# Substitutions in a nanobody against a DUF1653 domain-containing protein

The target was a DUF1653 domain-containing protein: MRKFEIGKTYRTGSYVFEVLKRTNKTVRVIQIQHEGRSNERRYDERTCKIQDWGDREVFFAKDVTFEA

The starting nanobody, numbered sequentially along its chain, was: QVQLQESGGGLVQAGGSLRLSCAASGRTFSVYAFGWFRQAPGKEREFVAAVEVANGRSYNADSVKGRFTISRDNAKNTVSLQMNSLKPEDTAVYYCAAMENEDSGTIKVNYWGQGTQVTVSS

Structure prediction before any mutation:
């Protein structure tokens, strides 16, 4: 099963989240805006519940999925 | 697009059961999965359960595993959530959701119902 990894980024559309910490049931993530640019911002740190979707982990944020 | 209408919400005592229904209409052929989300006052909307259209696989949030069952009736284009062993913390507005597969392979909720209130008293 594919799982979220601490230090990796995950993307859906224009949303980018980096996983800062995890437990068996949650991820702590931070949103990255303008990734790789001079005005890059890191904000909106939050805890999301991990959903087990069979072959991969998922979390929901911004009404979209982020898949491992 | 897709229109979603929930029904079946109400007031129920802790330990009780409720069955929510969601009627889907419109261009439902593009829907990858139907699901239920819920939102308690002052909290963000959270995932509860989903069922994939093509294969019938279902997924539940950990907090409701063993208590809630999502099912779909293809012939009537309805999605149901059977909620058993209800707890006060299940109190929320429950939303039916239609999720579509985006070009990147990511799944996005593109359509929401109006919501139906579920209140679990102790």
């Amino acid at each position: 099963m594919r799982k979220f990894e601490i230090g990796k980024t995950y993307r859906t559309g224009s949303y980018v989240f980096e996983v800062l910490k995890r437990t068996n049931k949650t991820v702590r993530v931070i949103q990255i805006q303008h990734e790789g640019r001079s005005n890059e911002r890191r904000y909106d740190e939050r805890t999301c519940k991990i959903q087990d979707w069979g072959d991969r982990e998922v979390f929901f944020a911004k009404d979209v999925t982020f898949e491992a | 697009q897709v229109q979603l209408q929930e029904s079946g919400g109400g007031l129920v005592q802790a330990g009780g059961s409720l069955r929510l229904s969601c009627a889907a209409s419109g261009r439902t052929f593009s829907v990858y999965a139907f699901g239920w989300f819920r939102q308690a006052p002052g909290k963000e909307r959270e995932f509860v359960a989903a069922v994939e259209v093509a294969n019938g696989r279902s997924y539940n949030a950990d907090s409701v595993k063993g208590r809630f069952t999502i099912s779909r009736d293809n012939a009537k284009n309805t999605v149901s959530l059977q909620m058993n062993s209800l707890k006060p913390e299940d109190t929320a507005v429950y939303y039916c959701a239609a999720m579509e597969n985006e070009d990147s392979g990511t799944i996005k909720v593109n359509y929401w119902g109006q919501g139906t209130q579920v209140t679990v008293s102790s």

Every structure and binding outcome here came from prediction rather than measurement.

Round 1. We began with K108R in the binder's CDR3, where lysine rested against the target's V64. Introducing it increased predicted affinity, and it was kept. Arginine touched the same valine, so the contacts did not explain the gain.

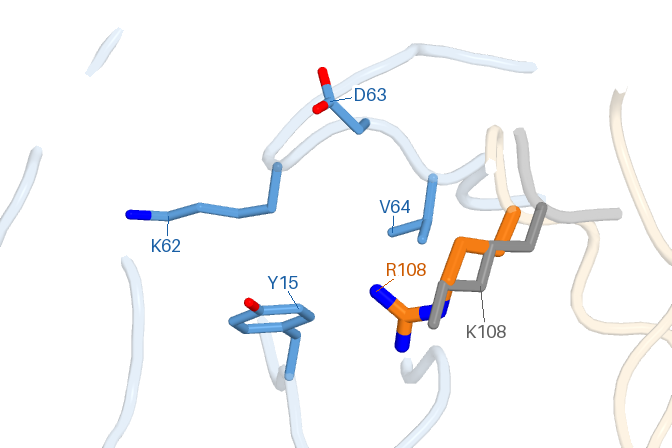
K108R, with the old side chain gray, the new one orange, and target residues including D63 and V64 blue. Throughout, dashed lines are the polar contacts of just the one model drawn; the text goes by what most predictions agree on, which may be fewer bonds.

Round 2. R108F put an aromatic ring in place of that arginine beside target V64. Bearing it, the binder was predicted to bind less strongly than the best design so far. Phenylalanine only grazed the target, and the binder shifted, losing the backbone-to-backbone hydrogen bond from its I107 to target T65.

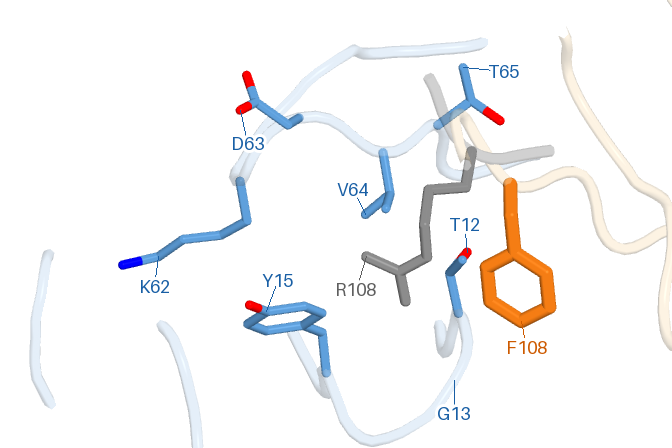
R108F near target T12, V64 and T65.

Round 3. I107S changed the CDR3 residue that lay against target T65 and hydrogen-bonded to it through the backbone. In the model, the binder bound about as before, and isoleucine stayed. Serine gave up those contacts, but the shifted binder formed salt bridges from R45 and E52 to target D63 and R56, perhaps compensating.

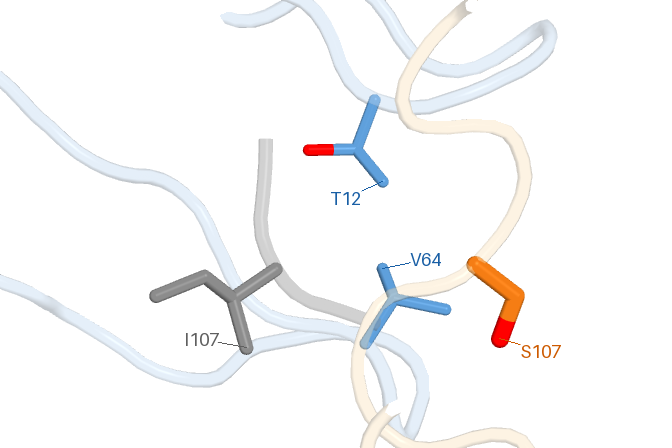
I107S near target T12 and V64, with the old binder laid onto the new pose.

Round 4. T106I replaced a CDR3 threonine touching target T12. The predicted outcome was a loss of affinity. Isoleucine still touched T12, which suggested that this spot preferred a polar group to extra hydrocarbon.

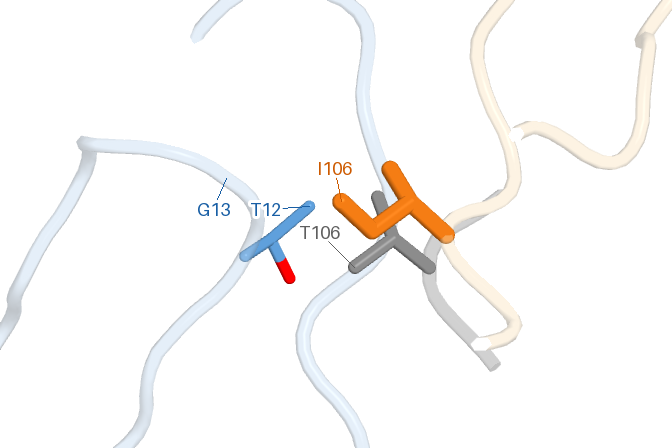
T106I beside target T12 and G13.

Round 5. Y32D and Y59T removed two tyrosines: one in CDR1 that grazed target R56, and one in CDR2 that lay against target W53. The pair greatly weakened predicted affinity. No reliable binding arrangement emerged. Lost aromatic packing was a plausible cause, though the two effects could not be separated.

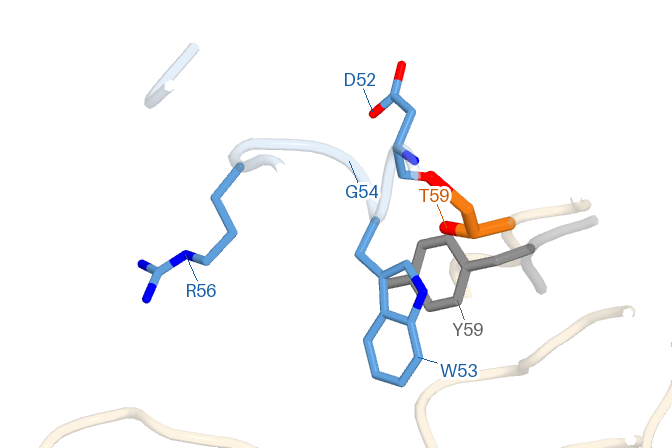
Y59T near target W53 and R56.

Round 6. A33D in CDR1 and V53W in CDR2 changed residues with no consistent target contact. The model suggested that they left affinity far lower, and it could not place the binder with confidence. The added charge or bulk may have disturbed the binder's own loops.

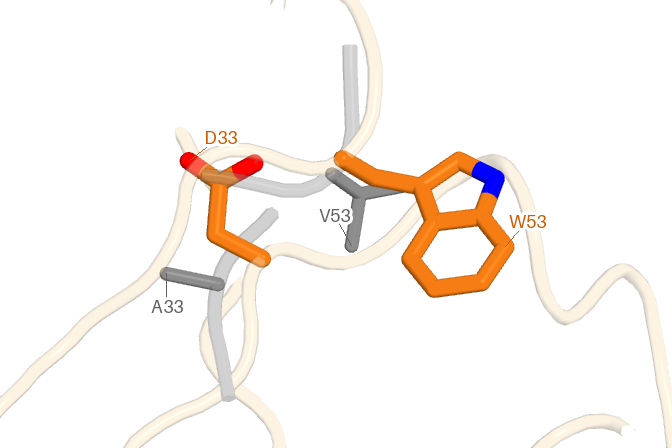
A33D and V53W, with no target residue close enough to draw.

Round 7. R108E reversed the charge of the binder residue resting on target V64. This sharply decreased predicted affinity, leaving no dependable pose. Repulsion from the target's nearby D63 was one possible reason.

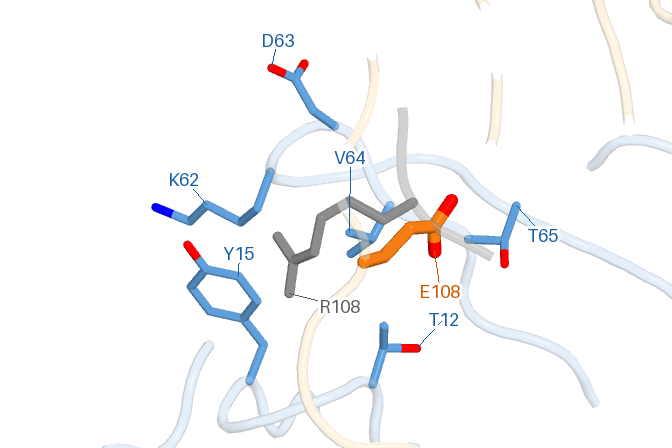
R108E laid onto the earlier pose, near target K62, D63 and V64.

Round 8. Y59W enlarged the CDR2 ring that met target W53. With tryptophan there, the binder was expected to bind far less strongly. The model found no convincing complex, perhaps because the larger ring did not fit where tyrosine had.

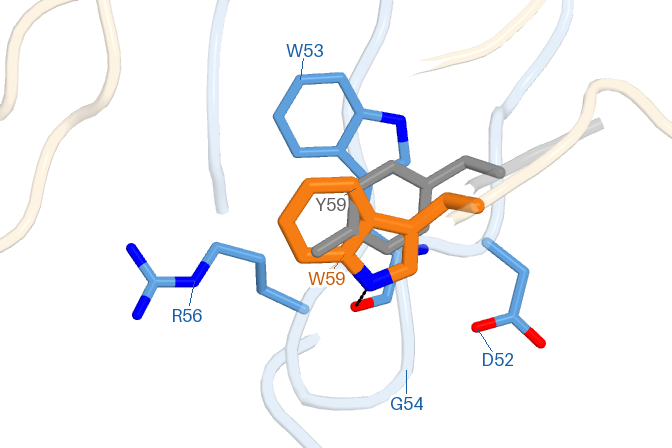
Y59W near target D52, W53 and R56.

Round 9. N55S changed a CDR2 residue without steady target contact, while T106N changed the threonine on target T12. With both, the modelled binder bound more avidly and became the best design so far. S55 remained uninvolved, but N106 hydrogen-bonded to target T12 and T65 and to the backbone of R11 and E67. Binder E102 also settled against T12. An amide both donates and accepts hydrogen bonds, which probably suited these polar strands, although neither substitution was tested alone.

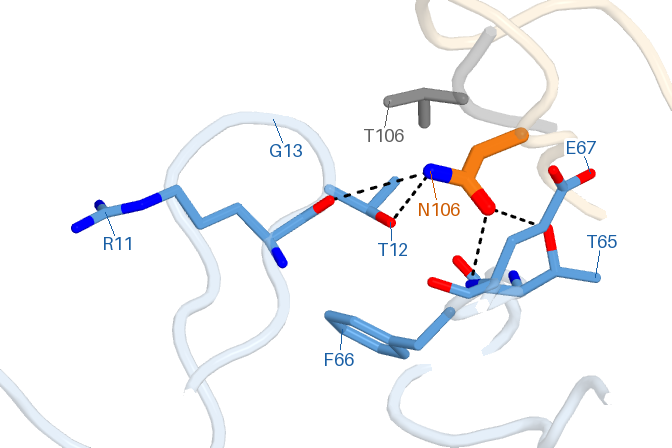
T106N among target R11, T12, T65 and E67.

Round 10. N106P removed that amide, while V109I enlarged a CDR3 residue whose backbone paired with that of target D63. The computed result was weaker engagement. Proline kept only the T12 contact, isoleucine leaned on target F60 and T65, and the binder shifted, losing its backbone pairing with D63 and T65. Either substitution could have been responsible.

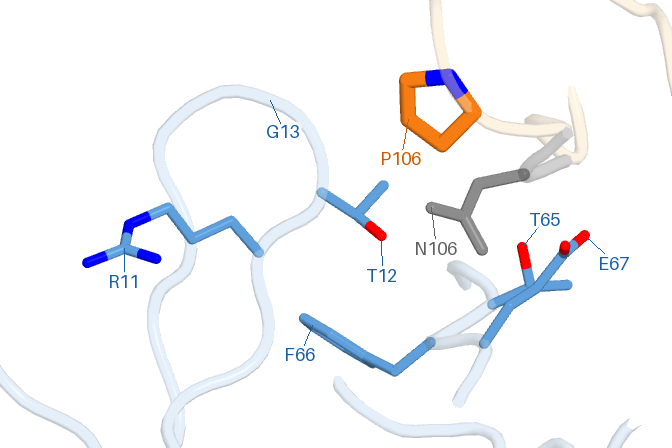
N106P among target R11, T12, T65 and E67.

Round 11. V109I was then made alone, at the valine paired with target D63. It weakened predicted affinity. Isoleucine touched target F60 and D63, but the binder moved, the backbone bond disappeared, and its N106 lost hydrogen bonds to target T65 and E67. One extra carbon apparently pushed the loop out of alignment.

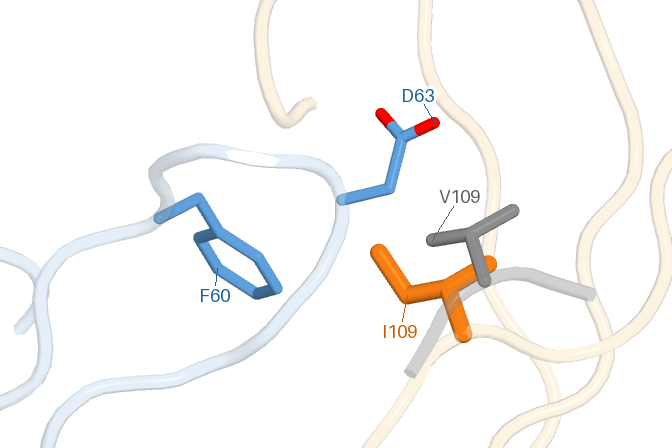
V109I beside target F60 and D63.

Round 12. E102Q neutralized the CDR3 glutamate lying against target T12. The model put affinity lower than before. Glutamine made no steady contact, and binder N106 again let go of target T65 and E67, so the glutamate may have helped position the loop.

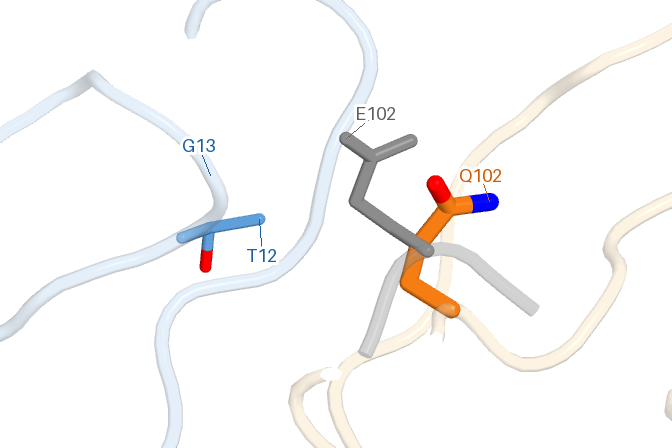
E102Q near target T12 and G13.

Round 13. R108L exchanged the arginine on target V64 for a hydrophobic side chain. Introducing it greatly decreased predicted affinity. Leucine touched target T12 and V64, and the shifted binder gained contacts with W53 and R56, but its N106 and V109 lost hydrogen bonds. With phenylalanine and glutamate also faring worse, position 108 seemed to need a long, positively charged side chain.

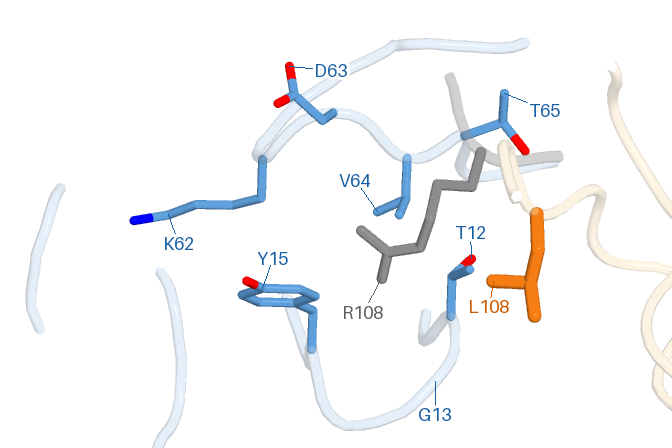
R108L near target T12, D63 and V64.

Round 14. D103P replaced a CDR3 aspartate hydrogen-bonded to the backbone of target G13. Bearing proline, the binder was predicted to bind less strongly. That bond vanished, along with binder E102's contact and part of the N106 network. Losing the anchor, or constraining the backbone, probably reshaped the loop.

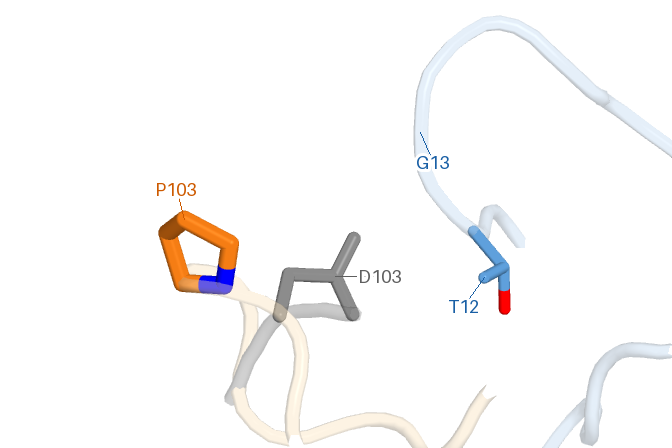
D103P near target T12 and G13.

Round 15. N106S shortened the binder side chain that bridged target R11, T12, T65 and E67. With serine, the modelled binder bound less avidly. The residue kept only its packing against T12. Polarity alone seemed insufficient without asparagine's reach, which supported a role for T106N in round 9.

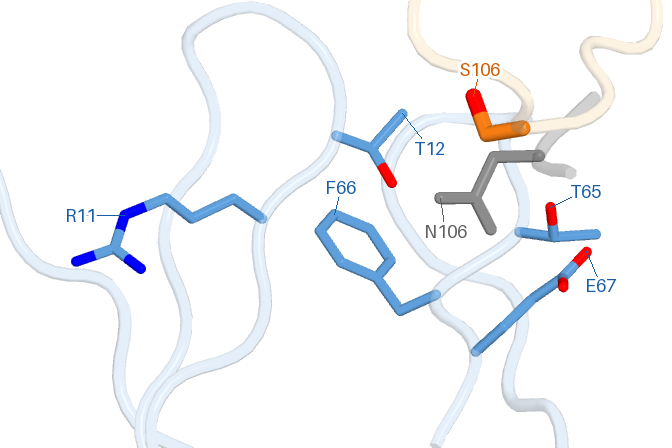
N106S among target R11, T12, T65 and E67.

Round 16. G105N added a side chain to a CDR3 glycine that brushed target E67. The predicted outcome was essentially no change, and glycine stayed. Asparagine likewise only brushed E67, while binder N106 lost its bond to that residue's backbone at no evident cost.

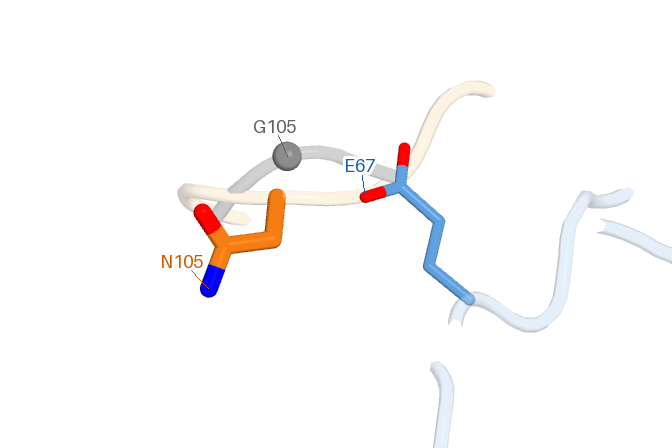
G105N beside target E67.

Round 17. Y59M swapped the ring against target W53 for a flexible chain. It weakened predicted affinity severely. Methionine still reached W53, but binder R57, while bonding to W53's backbone, came close to the like-charged target R56, and binder N106 and V109 lost hydrogen bonds. Since tryptophan had also fared badly, tyrosine's particular shape probably mattered.

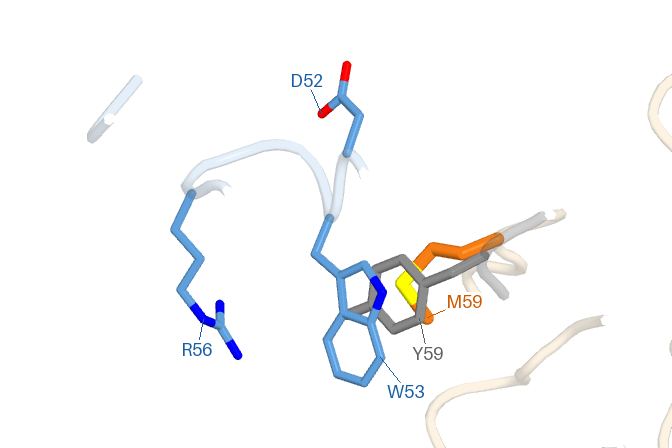
Y59M near target D52, W53 and R56.

Round 18. I107L moved a branch in the CDR3 side chain that touched target W53 and T65. The model suggested that this left affinity far higher, and it was kept. Leucine retained the W53 contact and the backbone hydrogen bonds to T65, but no longer packed against T65. Its shape may have fitted more comfortably, though no new contact explained so large a gain.

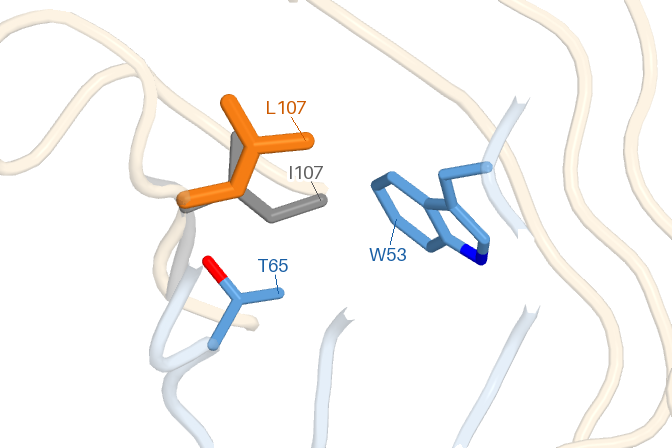
I107L beside target W53 and T65.

The best design overall carried N55S, T106N, I107L and K108R, and was predicted to bind far better than the starting nanobody: QVQLQESGGGLVQAGGSLRLSCAASGRTFSVYAFGWFRQAPGKEREFVAAVEVASGRSYNADSVKGRFTISRDNAKNTVSLQMNSLKPEDTAVYYCAAMENEDSGNLRVNYWGQGTQVTVSS

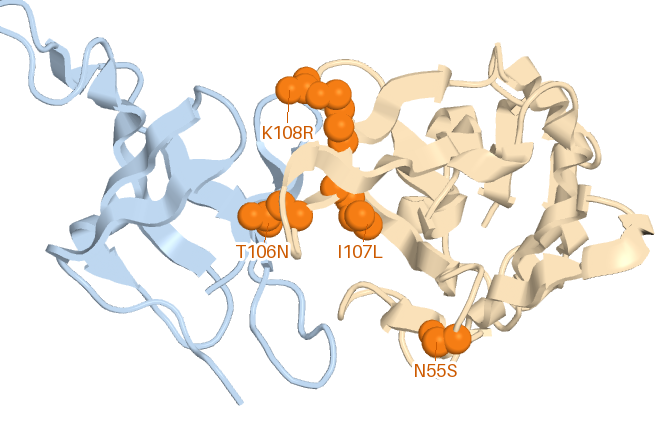
The final complex, with the target pale blue, the binder pale orange and the substituted side chains as orange spheres.

The predictions favored a binder whose CDR3 lay along the target's D63 to E67, held by backbone hydrogen bonds from positions 107 and 109. They preferred asparagine at 106 to reach the target's T12, T65 and E67, leucine at 107 against W53, arginine at 108 over V64, and the compact valine at 109. The binder's acidic E102 and D103 supported this loop at target T12 and G13.

Around that core, binder Y59 and F47 met target W53, while binder F37, F47 and M99 covered target F60. Binder E46 formed a salt bridge with target K49, and binder W112 rested on target D63. Of these, only Y59 was varied, and tyrosine remained preferred. The predictions argued against replacing it, removing the positive charge at 108, enlarging 109, or giving up the side chains at 102, 103 and 106.